The binder covers an arginine-rich surface of the bacterial ProP effector, formed mainly by helices from the middle and later parts of the chain and a loop near its N-terminus. All structures here are computed, and the effects on binding are predictions that no experiment has checked.

Target sequence: MIPPMSESAPKSPRPRNAVLETLAASFAVFRDCLPLAIGIHKTIRERLPEIEPQQLRAAMRIHTASTRYLKSLSQADSRVDLDGGPAGEVTAEQRQQAVDTLRERFRAQAERHRAAQLAQQQEQLAQQQERQRQEKLRLLAEKFNSR

Starting binder: SDELYAEFIEALKKDEDLKEYADIALSPNAILYAEPRESEGIYWFYIEYTDNGKYYWYAFVFDAKKKTVKQQ

Each step replaces one or two binder residues and is compared with the reference, the best design up to that point.

## Step 1: Glu48→Arg

Owing to Glu48→Arg, the complex is predicted to weaken sharply. On the binder's second strand, Glu48 hydrogen-bonds to the side chain and backbone of target Thr67 and forms a salt bridge with target Arg105. The variant cannot be placed reliably, probably because arginine cannot accept those hydrogen bonds and brings positive charge to a positive surface. Glu48 stays.

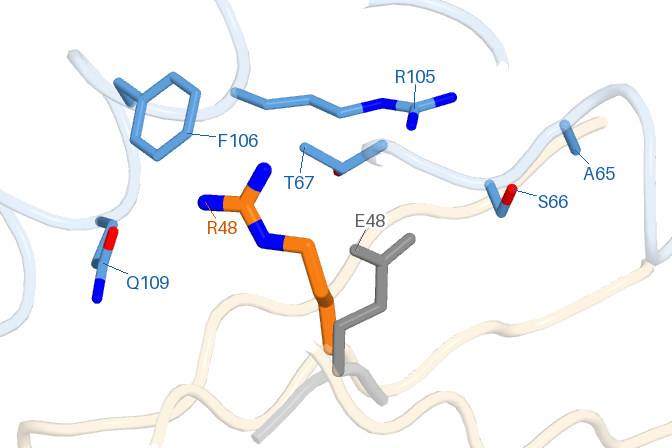
Glu48→Arg, overlaid on the earlier pose near target Thr67 and Arg105, with the old side chain gray, the new one orange and target residues blue. Dashes in these pictures mark polar contacts in a single prediction; the text counts only contacts that most of the models share.

## Step 2: Asp2→Glu + Ile31→Leu

If Asp2→Glu + Ile31→Leu is tested, it should come out ahead of the reference. Position 2, in the first helix, makes no steady contact with either side chain. On the first strand, Leu31 rests against target Arg105, Phe106 and Gln109, as isoleucine does. Binder Leu32 gains a backbone hydrogen bond to target Gln109, while binder Pro28 loses its contacts. The strand may sit better, but neither replacement can be credited alone. Both carry forward.

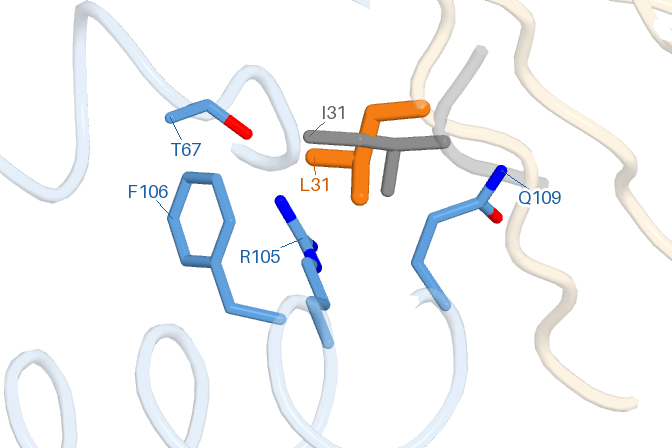
Ile31→Leu beside target Arg105, Phe106 and Gln109.

## Step 3: Ala64→Leu

Computed against the reference, Ala64→Leu is flat for binding. Neither side chain engages the target from this loop, and Ala64 stays.

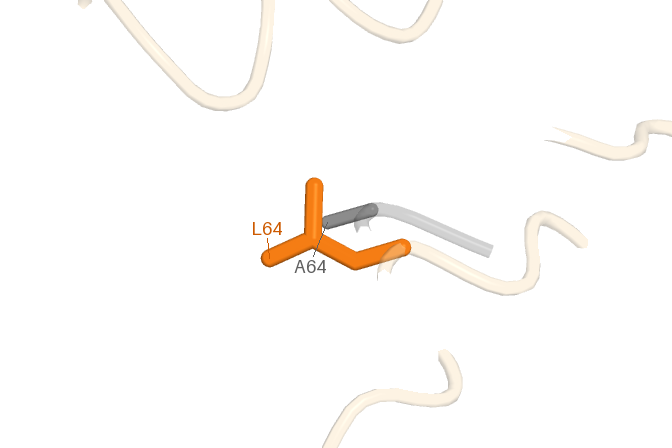
Ala64→Leu, with no target residue close enough to draw.

## Step 4: Glu48→Leu

For the binder carrying Glu48→Leu, predicted association is strongly disfavored relative to the reference. Leucine cannot make glutamate's hydrogen bonds to target Thr67, and no dependable binding pose emerges. Since a neutral residue also fares badly, losing those bonds seems a better explanation than charge repulsion alone. Glu48 is kept.

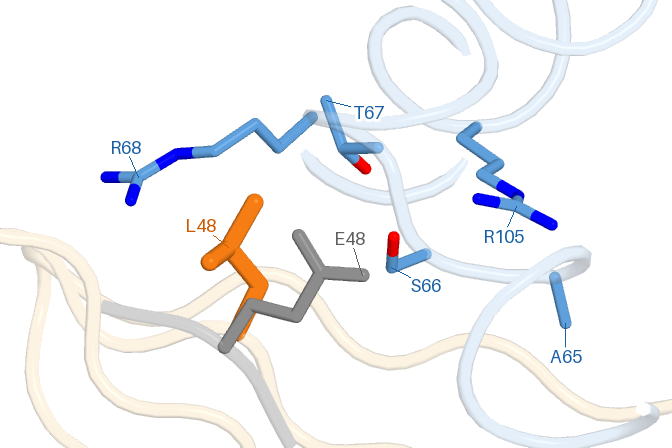
Glu48→Leu, overlaid on the earlier pose near target Ser66, Thr67 and Arg68.

## Step 5: Pro36→Asn

The modeled interaction of the Pro36→Asn variant keeps the strength of the reference. Either residue on the first strand only grazes target Arg61. Binder Glu38 gains a salt bridge to that arginine without evident benefit, so Pro36 remains.

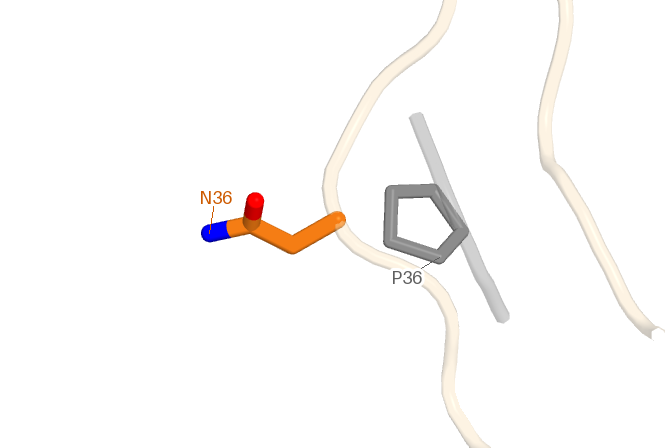
Pro36→Asn, with no target residue within drawing range.

## Step 6: Tyr5→Phe

With Tyr5→Phe, the complex is expected to hold as before. Both rings lie against target Arg112 from the first helix, suggesting that the hydroxyl is dispensable. New contacts elsewhere with target Met5 and Pro10 bring no net gain, and Tyr5 stays.

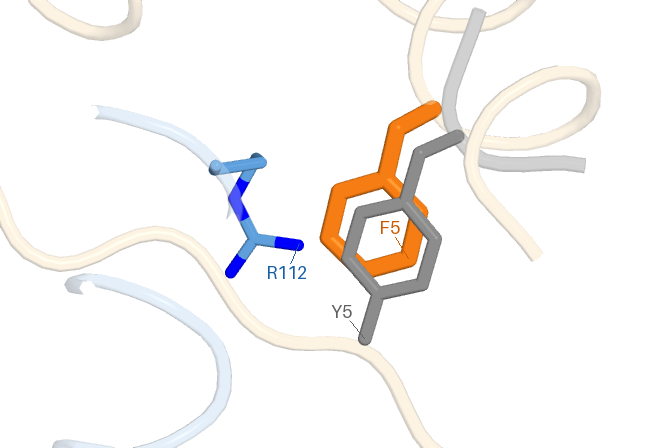
Tyr5→Phe beside target Arg112.

## Step 7: Arg37→Asp

If Arg37→Asp is tested, it should finish ahead of the reference. Arginine in this binder loop has no steady partner on the target, whereas aspartate forms a salt bridge with target Arg61. Turning a like charge into an opposite one plausibly explains the gain. Binder Pro28 and Tyr56 also pick up contacts with target His113 and Pro13, respectively. Asp37 carries forward.

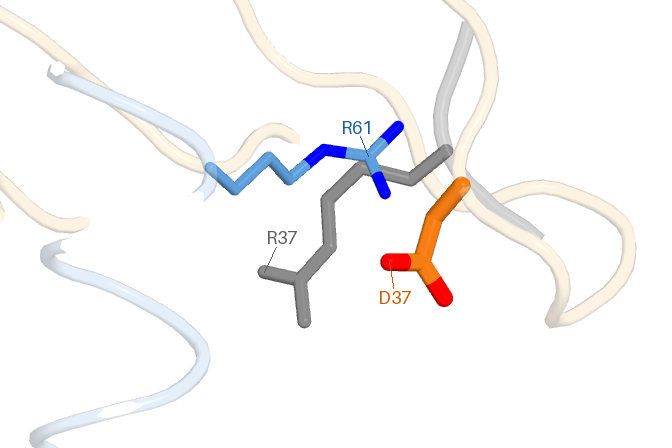
Arg37→Asp beside target Arg61.

## Step 8: Trp57→Leu

Computed against the reference, Trp57→Leu is positive for binding. From the third strand, tryptophan touches target Leu20, Ile62, His63 and Ser66, while leucine retains only Ile62. Binder Tyr33 also shifts a hydrogen bond from target Arg105 to the backbone of target Thr67. Less bulk may let the sheet settle better, though the contacts alone do not explain the gain. Leu57 joins the reference.

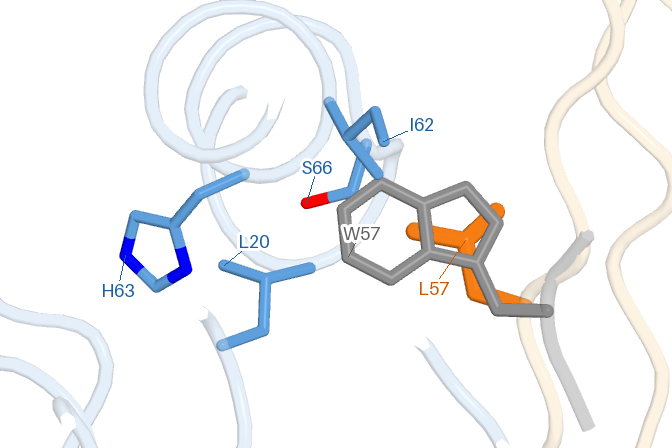
Trp57→Leu among target Leu20, Ile62, His63 and Ser66.

## Step 9: Trp44→Glu + Gln72→Ile

For the binder carrying Trp44→Glu + Gln72→Ile, predicted association is disfavored relative to the reference. On the second strand, Trp44 covers target Ala58, Arg61 and Ile62. Glutamate offers only a salt bridge to Arg61, and binder residues 35 to 37 lose their bonds to that arginine. At the binder's end, Ile72 trades a backbone hydrogen bond with target Asn17 for contact with target Ile62. Losing the broad ring is a plausible cause, but the replacements are not tried separately. Neither is kept.

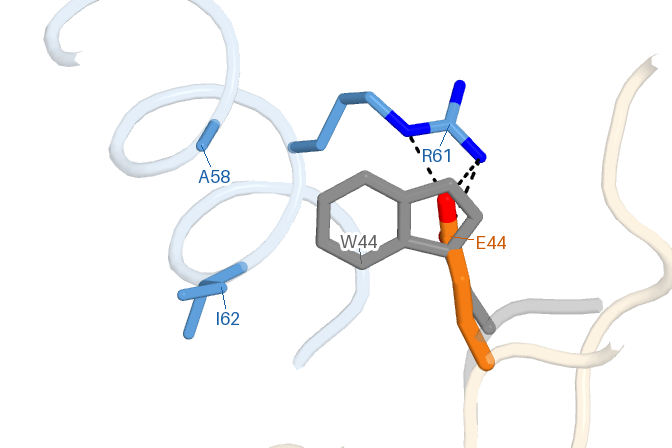
Trp44→Glu beside target Ala58, Arg61 and Ile62.

## Step 10: Tyr58→Glu

The interaction made by the Tyr58→Glu variant is predicted to match the reference. This third-strand position seems peripheral: tyrosine brushes target Pro13 and Arg14, and glutamate just reaches target Arg16. Tyr58 stays.

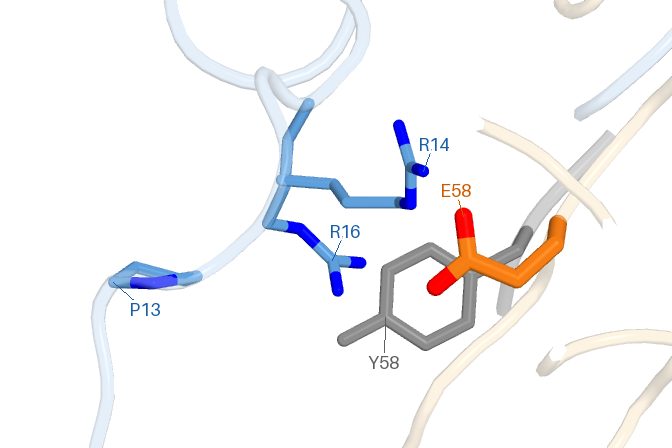
Tyr58→Glu near target Pro13, Arg14 and Arg16.

## Step 11: Asp63→Asn

With Asp63→Asn, the modeled complex holds as before. The charge is removed from a third-strand position with no lasting target contact, and Asp63 remains.

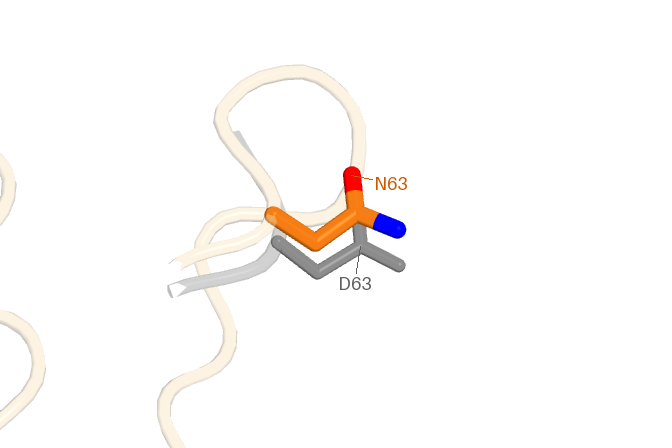
Asp63→Asn, with no target residue near enough to show.

## Step 12: Tyr21→Asp + Tyr58→Phe

If Tyr21→Asp + Tyr58→Phe is tested, it should come out level with the reference. Position 21, in the second helix, exchanges contact with target Pro13 for a salt bridge to target Arg14. Phe58 sits more firmly on both, and binder Gln71 gains a hydrogen bond to that arginine. The added contacts yield no clear advantage, so the pair is dropped.

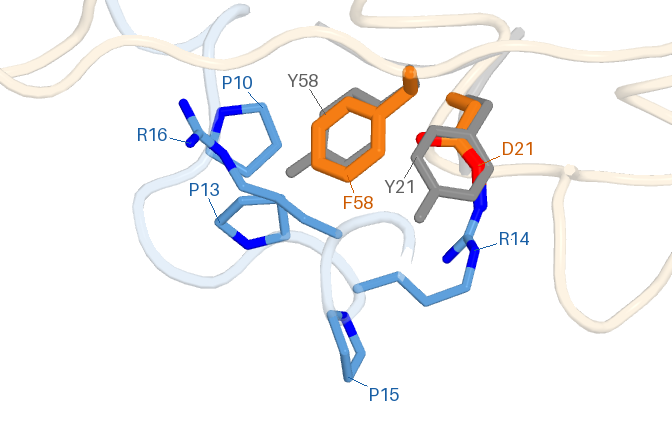
Tyr21→Asp + Tyr58→Phe near target Pro13 and Arg14.

## Step 13: Tyr5→Glu

The computed effect of Tyr5→Glu on binding is flat. Ring contact with target Arg112 gives way to a salt bridge, and binder Pro28 and Tyr33 gain hydrogen bonds. The arginine apparently accepts either kind of partner. Tyr5 stays.

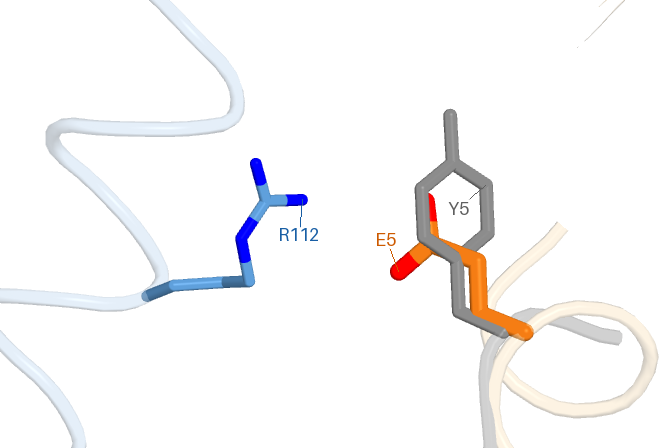
Tyr5→Glu beside target Arg112.

## Step 14: Tyr49→Trp

For the binder carrying Tyr49→Trp, predicted association is on par with the reference. Despite following Glu48 on the second strand, neither ring holds a steady target contact. Tyr49 remains.

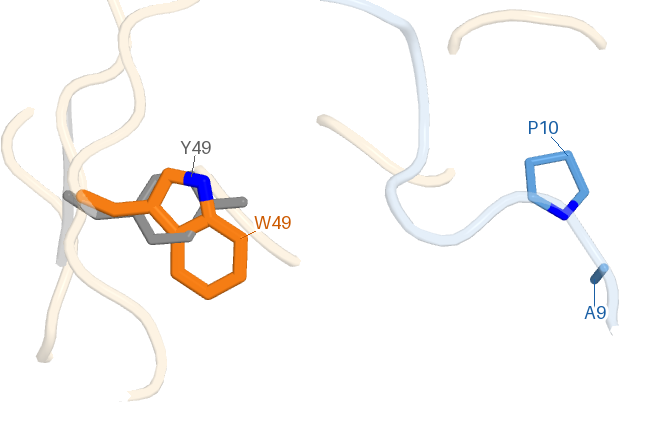
Tyr49→Trp with target Ala9 and Pro10.

## Step 15: Glu20→Gly + Asp23→Pro

The Glu20→Gly + Asp23→Pro variant keeps the predicted strength of the reference. In the second helix, position 20 only skims the target's N-terminal loop either way, while Pro23 adds contact with target Ser8. Binder Tyr33 loses its hydrogen bond to target Thr67. Neither replacement is adopted.

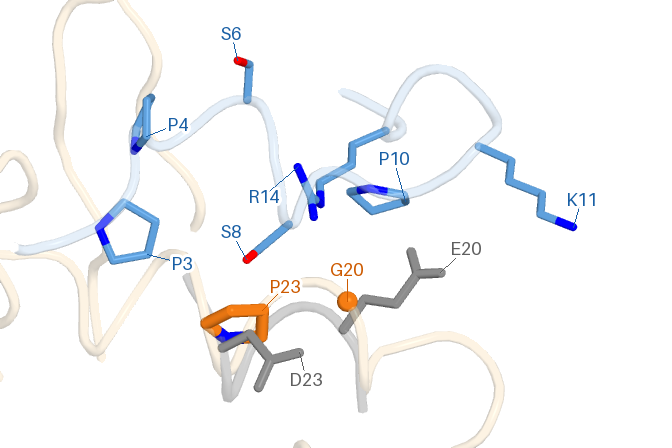
Glu20→Gly + Asp23→Pro near target Ser8 and Pro10.

## Step 16: Glu35→Gln + Leu57→Asn

With Glu35→Gln + Leu57→Asn, the complex is predicted to hold about as well as before. On the first strand, Gln35 gives up a salt bridge to target Arg61, and Asn57 has only a light touch on target Ile62. New contacts from binder Tyr33 and Glu48 may compensate. The reference is unchanged.

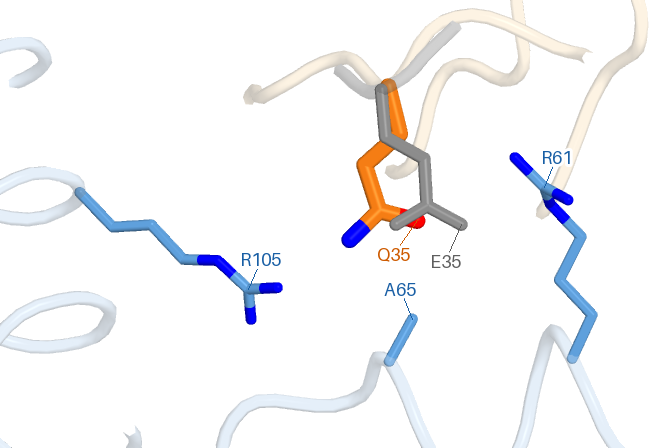
Glu35→Gln near target Arg61, Ala65 and Arg105.

## Step 17: Ser27→Gln + Tyr55→Glu

If Ser27→Gln + Tyr55→Glu is tested, it should tie with the reference. Loop position 27 grazes target Gln109 either way. On the third strand, Glu55 loses most of tyrosine's contact with target Arg68, perhaps offset by a salt bridge from binder Glu48 to target Arg105. Neither replacement carries forward.

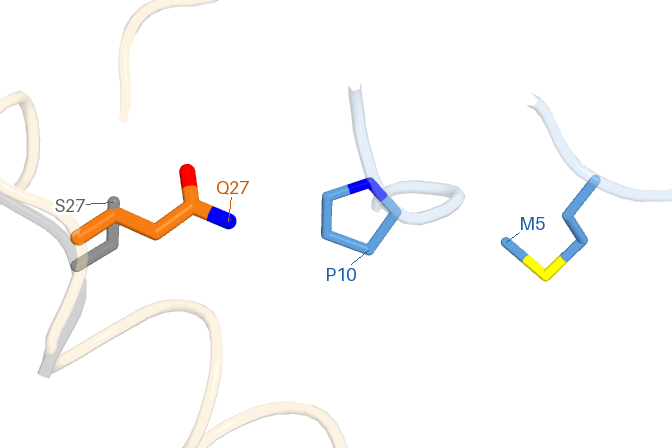
Ser27→Gln with target Met5 and Pro10.

## Step 18: Leu26→Val + Tyr58→Leu

Computed against the reference, Leu26→Val + Tyr58→Leu is neutral for binding. Position 26, in the second helix, has no steady target contact, and Leu58 loses only faint ones with target Pro13 and Arg14. Binder Asp17 gains a salt bridge to that arginine. The reference stands.

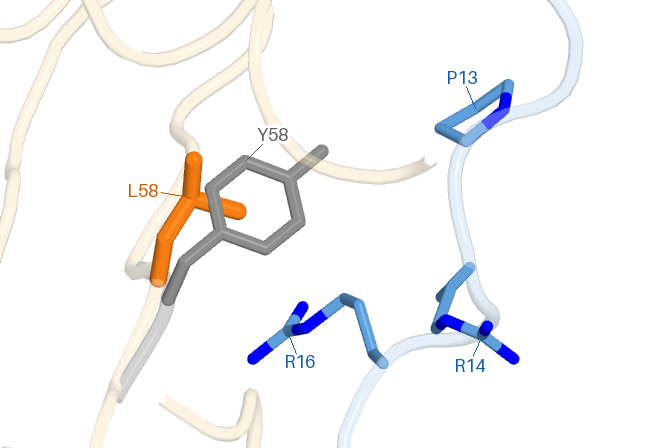
Tyr58→Leu near target Pro13, Arg14 and Arg16.

## What this target wants

The best design carries Asp2→Glu + Ile31→Leu + Arg37→Asp + Trp57→Leu. It is predicted to bind far better than the start, with a confidently modeled interface.

Final binder: SEELYAEFIEALKKDEDLKEYADIALSPNALLYAEPDESEGIYWFYIEYTDNGKYYLYAFVFDAKKKTVKQQ

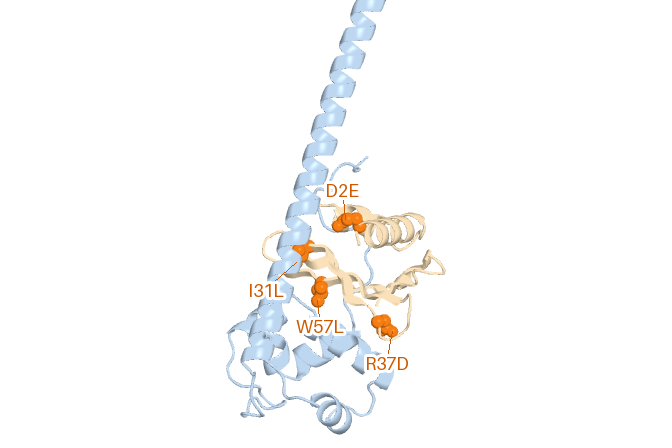
The final complex, with the target pale blue, the binder pale orange and side chains that differ from the start as orange spheres.

Above all, the predictions favor glutamate at binder position 48, hydrogen-bonded to target Thr67. Around target Arg61 and Ile62, they favor an acid at 37, probably a broad aromatic ring at 44, and something smaller than tryptophan at 57. Binder Tyr46 and Ala59 add nonpolar cover over target Ile62.

Along the target's later helix, the favored design uses nonpolar Leu31, the backbone of Leu32 and the ring of Tyr33, while its Glu2 forms a salt bridge with target Arg112 in the final model.

The predictions argue against arginine or leucine at 48, arginine at 37, and the Glu44 and Ile72 combination. Replacements away from the interface, or extra contacts with the target's N-terminal loop, offer little expected gain on their own.